# Designing a nanobody against a GreA/GreB C-terminal domain protein

The target is a Colwelliaceae protein containing a transcription elongation factor GreA/GreB C-terminal domain.

Target sequence: MKKPKLIISHEDYDGLHSMIENEEFAPSHALLIDELERAKTVDKVKLPSNVVRMNSTVTFTMLSTQKTFALKLVYPKDTKETGTLSILTPVGSALIGLSIGQEIEWPLGNSKTTIVHIDSIEYSE

Starting nanobody (VHH), 115 residues: QLQLVESGGGLVQAGGSMRLSCAASRNDGLWSMGWHRQAPGKQRELVAKIVGSSTRYADSVKGRFTISRDNTKNTVYLQMNSLKVEDTAVYYCAALFAFEYHPYWGQGTQVTVSS

A model of the two together, with the target as the first chain:
Amino acid sequence: MKKPKLIISHEDYDGLHSMIENEEFAPSHALLIDELERAKTVDKVKLPSNVVRMNSTVTFTMLSTQKTFALKLVYPKDTKETGTLSILTPVGSALIGLSIGQEIEWPLGNSKTTIVHIDSIEYSE
Amino acid sequence: QLQLVESGGGLVQAGGSMRLSCAASRNDGLWSMGWHRQAPGKQRELVAKIVGSSTRYADSVKGRFTISRDNTKNTVYLQMNSLKVEDTAVYYCAALFAFEYHPYWGQGTQVTVSS
Repeated sequence: MKKPKLIISHEDYDGLHSMIENEEFAPSHALLIDELERAKTVDKVKLPSNVVRMNSTVTFTMLSTQKTFALKLVYPKDTKETGTLSILTPVGSALIGLSIGQEIEWPLGNSKTTIVHIDSIEYSE
Repeated sequence: QLQLVESGGGLVQAGGSMRLSCAASRNDGLWSMGWHRQAPGKQRELVAKIVGSSTRYADSVKGRFTISRDNTKNTVYLQMNSLKVEDTAVYYCAALFAFEYHPYWGQGTQVTVSS
């Protein structure tokens, strides 16, 4: 199942674009650029609270393994050894803009896929 | 803990063909594999990559190079046809894992195309 059109705040759109311009080499870079190019931007106050955004903590489950993760989606400069997930990682770039309860197909390196389910999102205003 | 072992390089005449192989020691969490190359005095550039069943190629090699994968051997291949002198470079295997930003690199294999 293809990732749906990205809905993102103007602020996060601008921050992601600025970050990408400063990164010279990132394997996931092209995928994130493609997502941003087809994104719909909205005012921050209009972004639904159930949508993954920068600096939100996303709880998600990989259905093939039943493993659950709770990670804060951050810019690379804010990455920590535990508890954070950089937007520039393949998983990070796949999560931005998804909604609670949404599922997305995730490719595995062996031509198989798993399904990633968005369980909950926490964001401090 | 990941090891990437490239093989298959060497000398080939222009117009010829060559196949590169890259074997990965593990594939748990592996998101993509691919090939980059670096010619003398130039920056490393993407040649081809495979993510799941999707492939991507540099414009300079489209129609001439084909990337493929054997999942039973954790091995990715680069078939290079209609080789040109401009394809002379060290070719590096790269692997990217789903939760990691930086790729892992092989040690590289020299491909030299003579006229």

The target's site includes a hydrophobic patch around Phe60, Leu85 and Val91, the rings of Pro90, Trp106 and Pro107, and nearby loops. Numbering is sequential along each chain and follows no antibody scheme. Every structure and every effect on binding described here is computed, not measured. Each candidate makes its substitutions in the running best, initially the starting nanobody.

## 1. E100F

Good or bad for predicted binding: E100F?

Bad. The binder's Glu100, in CDR3, only grazes target Thr89 and Pro90, and the variant cannot be placed reliably on the target. The position is probably exposed to water, which would suit an aromatic ring poorly.

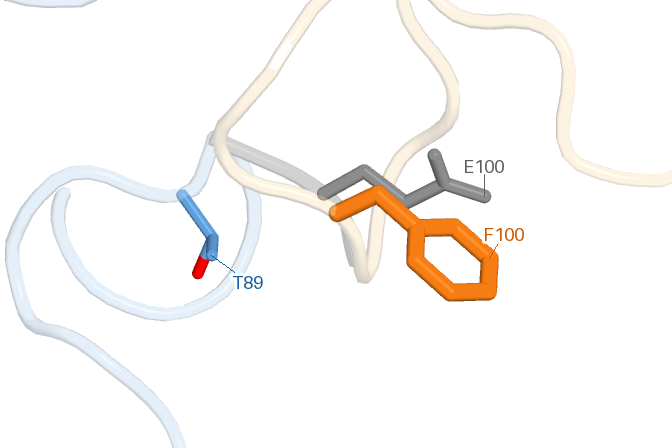
E100F beside target Thr89, with the old side chain in gray, the new one in orange and the target's residues in blue. Only one of the repeated predictions is pictured each time, with dashes for its possible hydrogen bonds; the text goes by what most predictions agree on, which may be fewer bonds.

## 2. F97I and F99W

True or false: F97I with F99W would boost the binder's predicted affinity.

False; it goes down. In the binder's CDR3, Phe97 brushes target Pro90, while Phe99 nestles among target Phe60, Met62, Phe69, Leu71, Leu85 and Val91. The variant has no dependable bound structure. Tryptophan may be too large for that patch, but its effect cannot be separated from that of F97I.

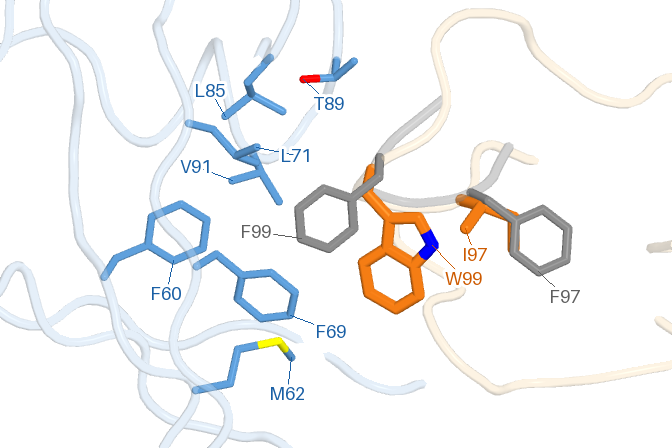
F99W and F97I with target Phe60, Met62, Phe69, Leu71, Leu85 and Val91.

## 3. E100G

Is E100G tolerated without loss of computed affinity?

No, some is lost. The binder's Glu100 has little contact with target Thr89 and Pro90 to give up, and the variant's placement is uncertain, so contacts do not explain this. Glycine may make CDR3 too flexible.

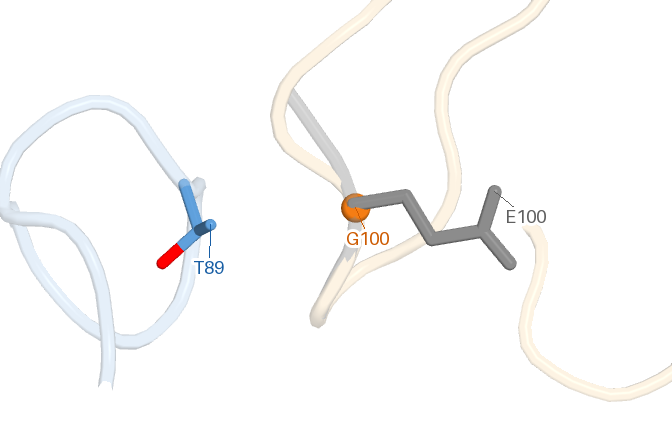
E100G next to target Thr89.

## 4. G52R

Does modelled binding survive G52R intact?

No, it weakens. The binder's Gly52, in CDR2, lies just within reach of target Pro107, Leu108 and Ser111. No trustworthy complex emerges with arginine. A long side chain may lack room here, or the loop may need a backbone shape that favors glycine.

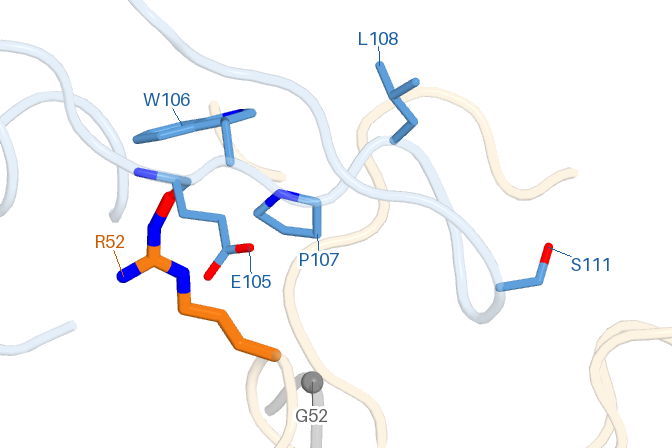
G52R near target Glu105, Trp106, Pro107, Leu108 and Ser111.

## 5. F97W and A98W

Is the variant with F97W and A98W predicted to bind worse than the running best?

Yes, it is. In CDR3, the binder's Phe97 skims target Pro90, while Ala98 rests against target Trp106 and hydrogen-bonds, backbone to backbone, with Val91. Where the tryptophans would sit is unclear. Such a close backbone approach probably leaves little room at position 98, though either substitution could be responsible.

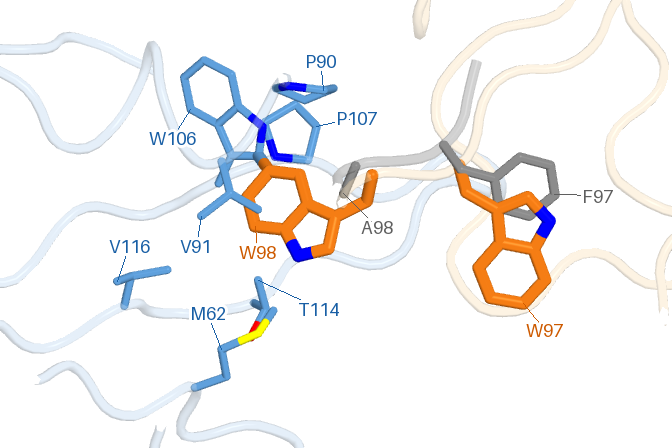
A98W and F97W with target Met62, Pro90, Val91, Trp106 and Pro107.

## 6. G52I and A98H

Good or bad for computed binding: G52I with A98H?

Bad. Both enlarge small binder residues: Gly52 at the edge of target Pro107, and Ala98 against target Val91 and Trp106. The variant gives no reliable contacts to inspect, but crowding at either position is plausible.

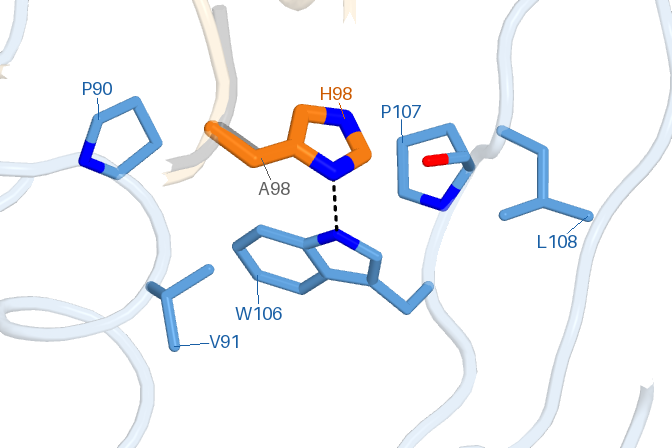
A98H among target Pro90, Val91, Trp106, Pro107 and Leu108.

## 7. L30K and E100N

True or false: L30K with E100N would raise the expected affinity.

False; it falls steeply. The binder's Leu30, in CDR1, lies against target Gly109, and their backbones share a hydrogen bond. Lysine brings a positive charge here, while asparagine shortens and neutralizes the binder's lightly engaged Glu100. With no credible bound arrangement, the loss cannot be assigned to either.

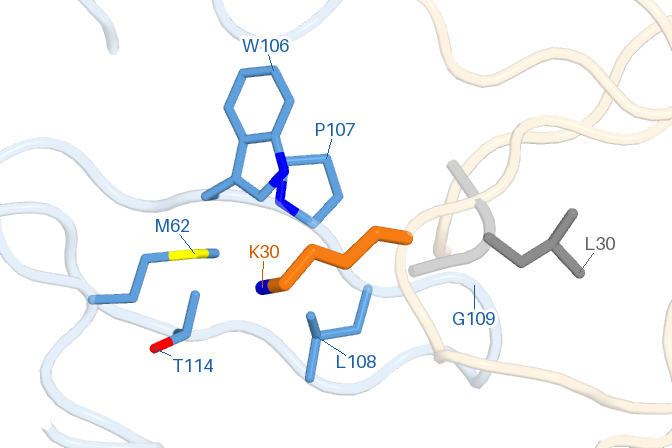
L30K, laid onto the earlier design's pose, with target Trp106, Pro107, Leu108 and Gly109.

## 8. Y101P

Is Y101P tolerated without loss of predicted affinity?

Yes, and it even improves. The binder's Tyr101, in CDR3, leans on target Ala26, Leu88 and Thr89. Proline keeps the Leu88 and Thr89 contacts and adds a backbone hydrogen bond to target Ser28, and its ring may also steady the loop. Elsewhere, binder Arg69 loses its hydrogen bond to target Gly109, and binder Ala98 its contact with target Trp106. Y101P is carried forward.

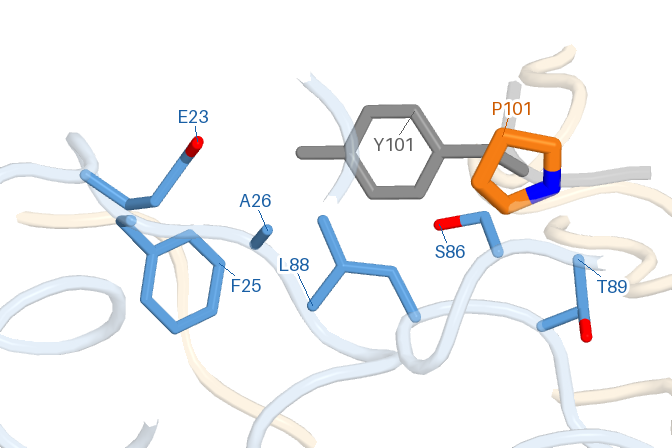
Y101P with target Glu23, Phe25, Ala26, Ser86, Leu88 and Thr89.

## 9. P101E

Does predicted binding survive P101E intact?

Yes, it is about the same. The binder gives up proline's contacts with target Ser28 and Thr89, but glutamate lies along Leu88 and Ser86 and hydrogen-bonds to the latter. The trade appears even, and the running best keeps Pro101.

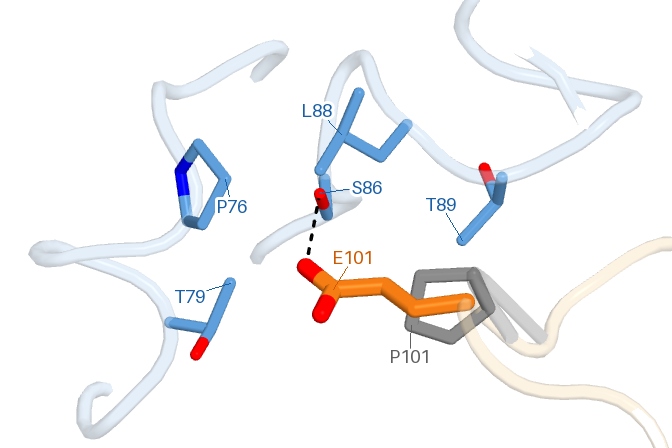
P101E with target Pro76, Thr79, Ser86, Leu88 and Thr89.

## 10. L30F

Is the L30F variant expected to bind worse than the running best?

Yes, far worse. The binder's Leu30 makes a backbone hydrogen bond with target Gly109, whereas the variant cannot be positioned with confidence. Hydrophobicity alone seems insufficient here; leucine's shape may help organize CDR1.

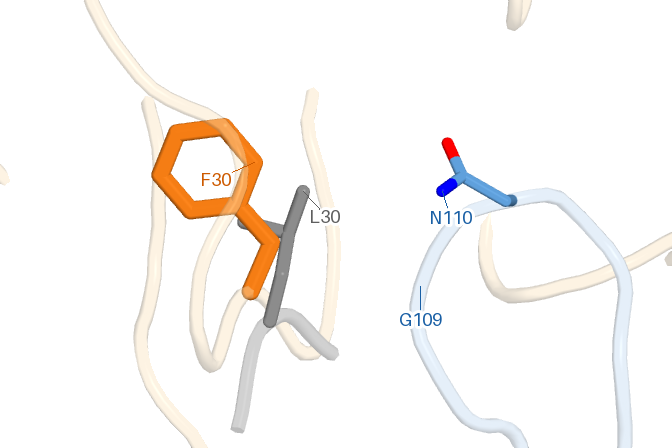
L30F beside target Gly109 and Asn110.

## 11. G52A and F99I

Good or bad for modelled binding: G52A with F99I?

Very bad. The binder's Gly52 gains a methyl group near target Pro107, and Phe99 loses the ring that meets target Phe60, Phe69, Leu71, Leu85 and Val91. The new contacts are uncertain. Isoleucine may fill that patch poorly, although G52A could also contribute.

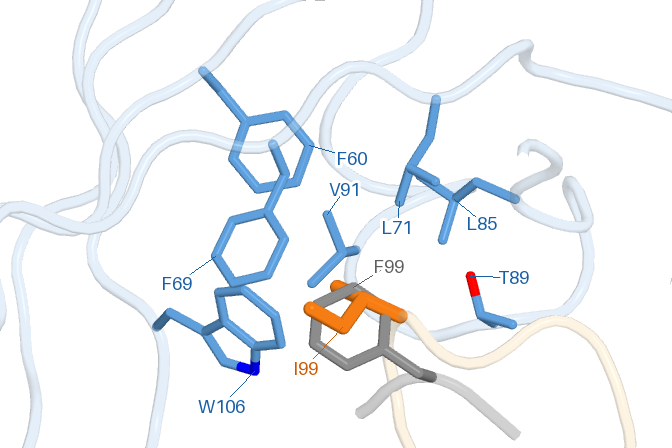
F99I with target Phe60, Phe69, Leu71, Leu85 and Val91.

## 12. E100Q

True or false: E100Q would boost the computed affinity.

False; it stays about level. Glutamine grazes target Thr89 and Pro90 just as glutamate does. Given the results with phenylalanine and glycine, a long polar side chain seems to matter more than negative charge. The running best keeps Glu100.

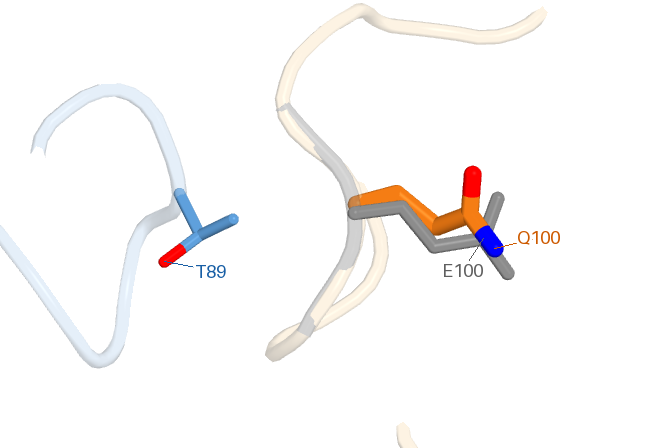
E100Q alongside target Thr89.

## 13. W31Y

Is W31Y tolerated without loss of modelled affinity?

Yes, and there is even a gain. At this CDR1 position, tyrosine sits against target Pro90, Trp106 and Pro107, as tryptophan does. Binder Ala98 regains contact with target Trp106, and binder Phe99 with target Met62, although binder Leu30 loses its hydrogen bond to Gly109. The smaller ring may let CDR3 settle closer. W31Y joins Y101P in the running best.

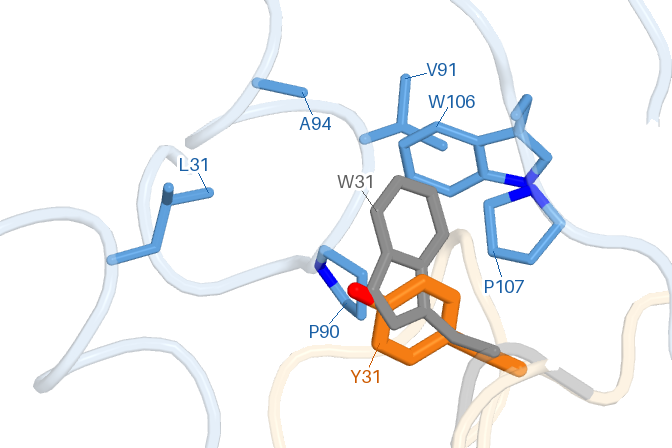
W31Y with target Pro90, Val91, Ala94, Trp106 and Pro107.

## 14. V51K

Does computed binding survive V51K intact?

No, it weakens. Both valine and lysine at this CDR2 position touch target Pro107, and binder Pro101 even picks up a backbone hydrogen bond to target Ser28. The contacts do not explain the decline; holding a charge beside a nonpolar ring may be costly.

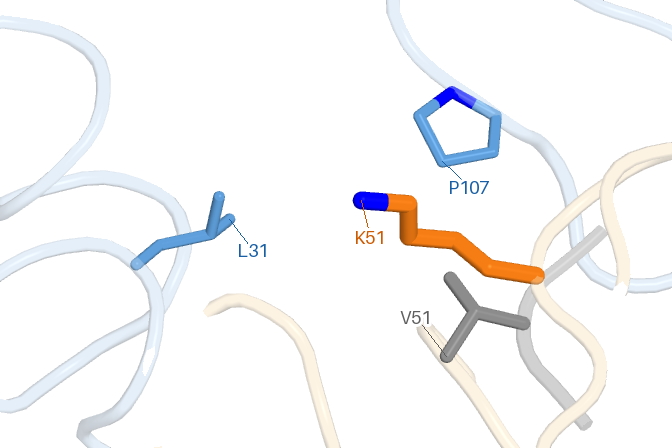
V51K near target Leu31 and Pro107.

## 15. F99L and E100A

Is the variant with F99L and E100A predicted to bind worse than the running best?

Yes, by a wide margin. The binder's Phe99 spans the target's hydrophobic patch, including Met62, while Glu100 hardly reaches target Thr89 and Pro90. No convincing complex is found for the variant. Leucine probably covers less of the patch, though losing the polar neighbor may also hurt.

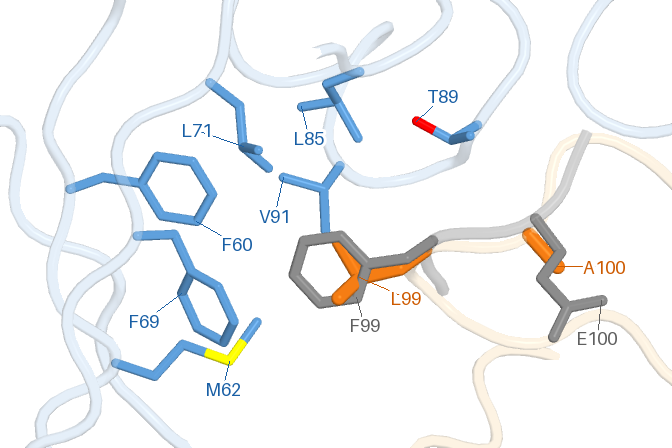
F99L and E100A with target Phe60, Met62, Phe69, Leu71, Leu85, Thr89 and Val91.

## 16. A98S and P101E

Good or bad for predicted binding: A98S with P101E?

Good. The binder's Ser98 keeps alanine's backbone hydrogen bond with target Val91 and its contact with Trp106, and adds a hydrogen bond to that tryptophan. Binder Glu101 stays against target Leu88 and exchanges Thr89 for contact and a hydrogen bond with Ser86.

Because P101E alone is neutral in candidate 9, serine's small polar side chain is the likelier source of the gain. However, that comparison precedes W31Y, and A98S is not tried alone. Both substitutions are carried forward.

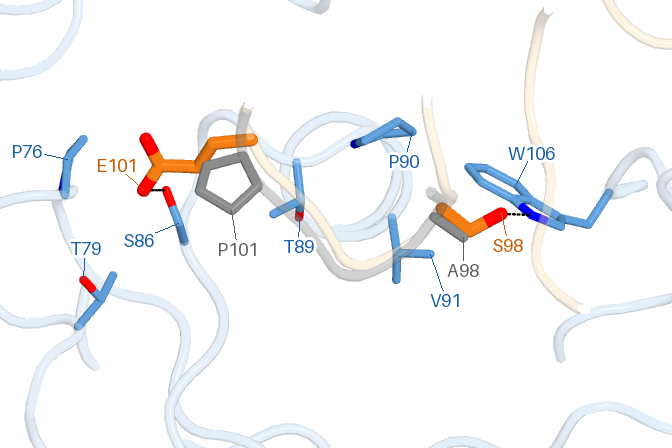
P101E and A98S with target Ser86, Thr89, Pro90, Val91 and Trp106.

## 17. N27V and Y31V

True or false: N27V with Y31V would increase the modelled affinity.

False; it drops sharply. In CDR1, position 27 only brushes target Gly109 with either side chain. Binder Val31 still meets target Pro90 and Trp106 but, unlike tyrosine, misses Pro107. Binder Asn71 also loses its hydrogen bond to target Ser111, and binder Leu96 its contact with target Pro27. Removing the ring is the more plausible cause, though it is not isolated.

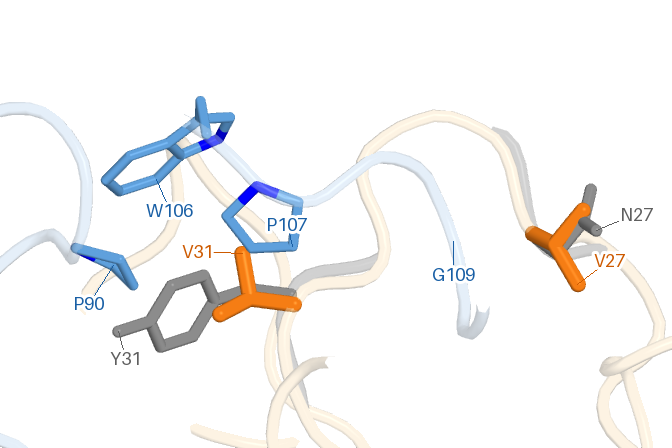
Y31V and N27V with target Pro90, Trp106, Pro107 and Gly109.

## 18. Y31W

Is Y31W tolerated without loss of expected affinity?

No, it declines. Tryptophan meets target Pro90, Trp106 and Pro107 as tyrosine does, and binder Leu30 and Arg69 recover their hydrogen bonds to the backbone of target Gly109. As in candidate 13, the ring's fit appears to outweigh those bonds. The running best keeps Tyr31.

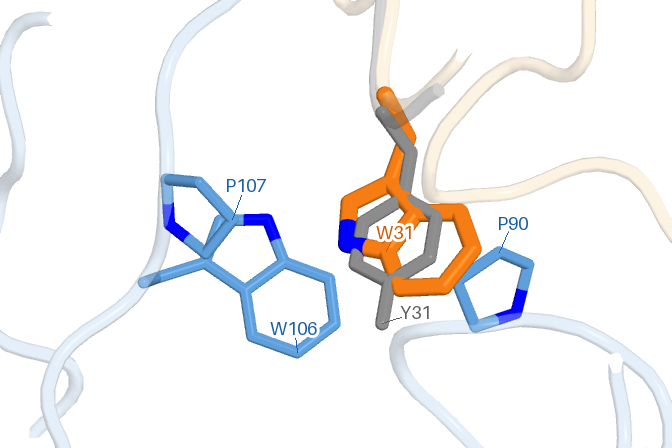
Y31W against target Pro90, Trp106 and Pro107.

## The final design

Candidate 16 is the best overall. It differs from the start by W31Y, A98S and Y101E and is predicted to bind far better, with a confidently modelled interface.

Final sequence: QLQLVESGGGLVQAGGSMRLSCAASRNDGLYSMGWHRQAPGKQRELVAKIVGSSTRYADSVKGRFTISRDNTKNTVYLQMNSLKVEDTAVYYCAALFSFEEHPYWGQGTQVTVSS

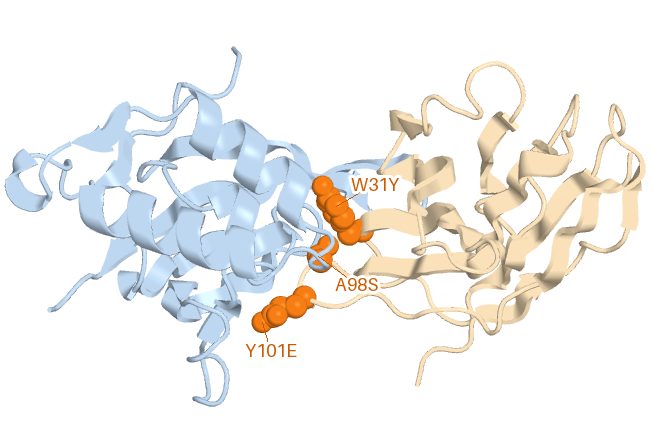
The whole final complex, with the target in pale blue, the binder in pale orange and the side chains that differ from the start as orange spheres.

## What does this target want from a binder?

The predictions favor a CDR3 that sets Phe99 into the target's hydrophobic patch, next to a small residue at 98 whose backbone pairs with target Val91. Serine there also hydrogen-bonds to target Trp106. Binder position 100 does best with glutamate or glutamine, and 101 with glutamate or proline against target Leu88.

In CDR1, they favor tyrosine over tryptophan at 31, facing target Pro90, Trp106 and Pro107. The binder's Val51, Leu96 and Pro103 add nonpolar contacts with target prolines, while its framework residues Arg69 and Asn71 supply hydrogen bonds around target Asn110 and Ser111.

They argue against phenylalanine at binder position 30, lysine at 51, arginine at 52, and phenylalanine or glycine at 100, so even lightly contacting residues deserve care. Bulky residues at 98, valine at 31 and replacements for Phe99 also fare poorly, though each is seen only alongside another substitution.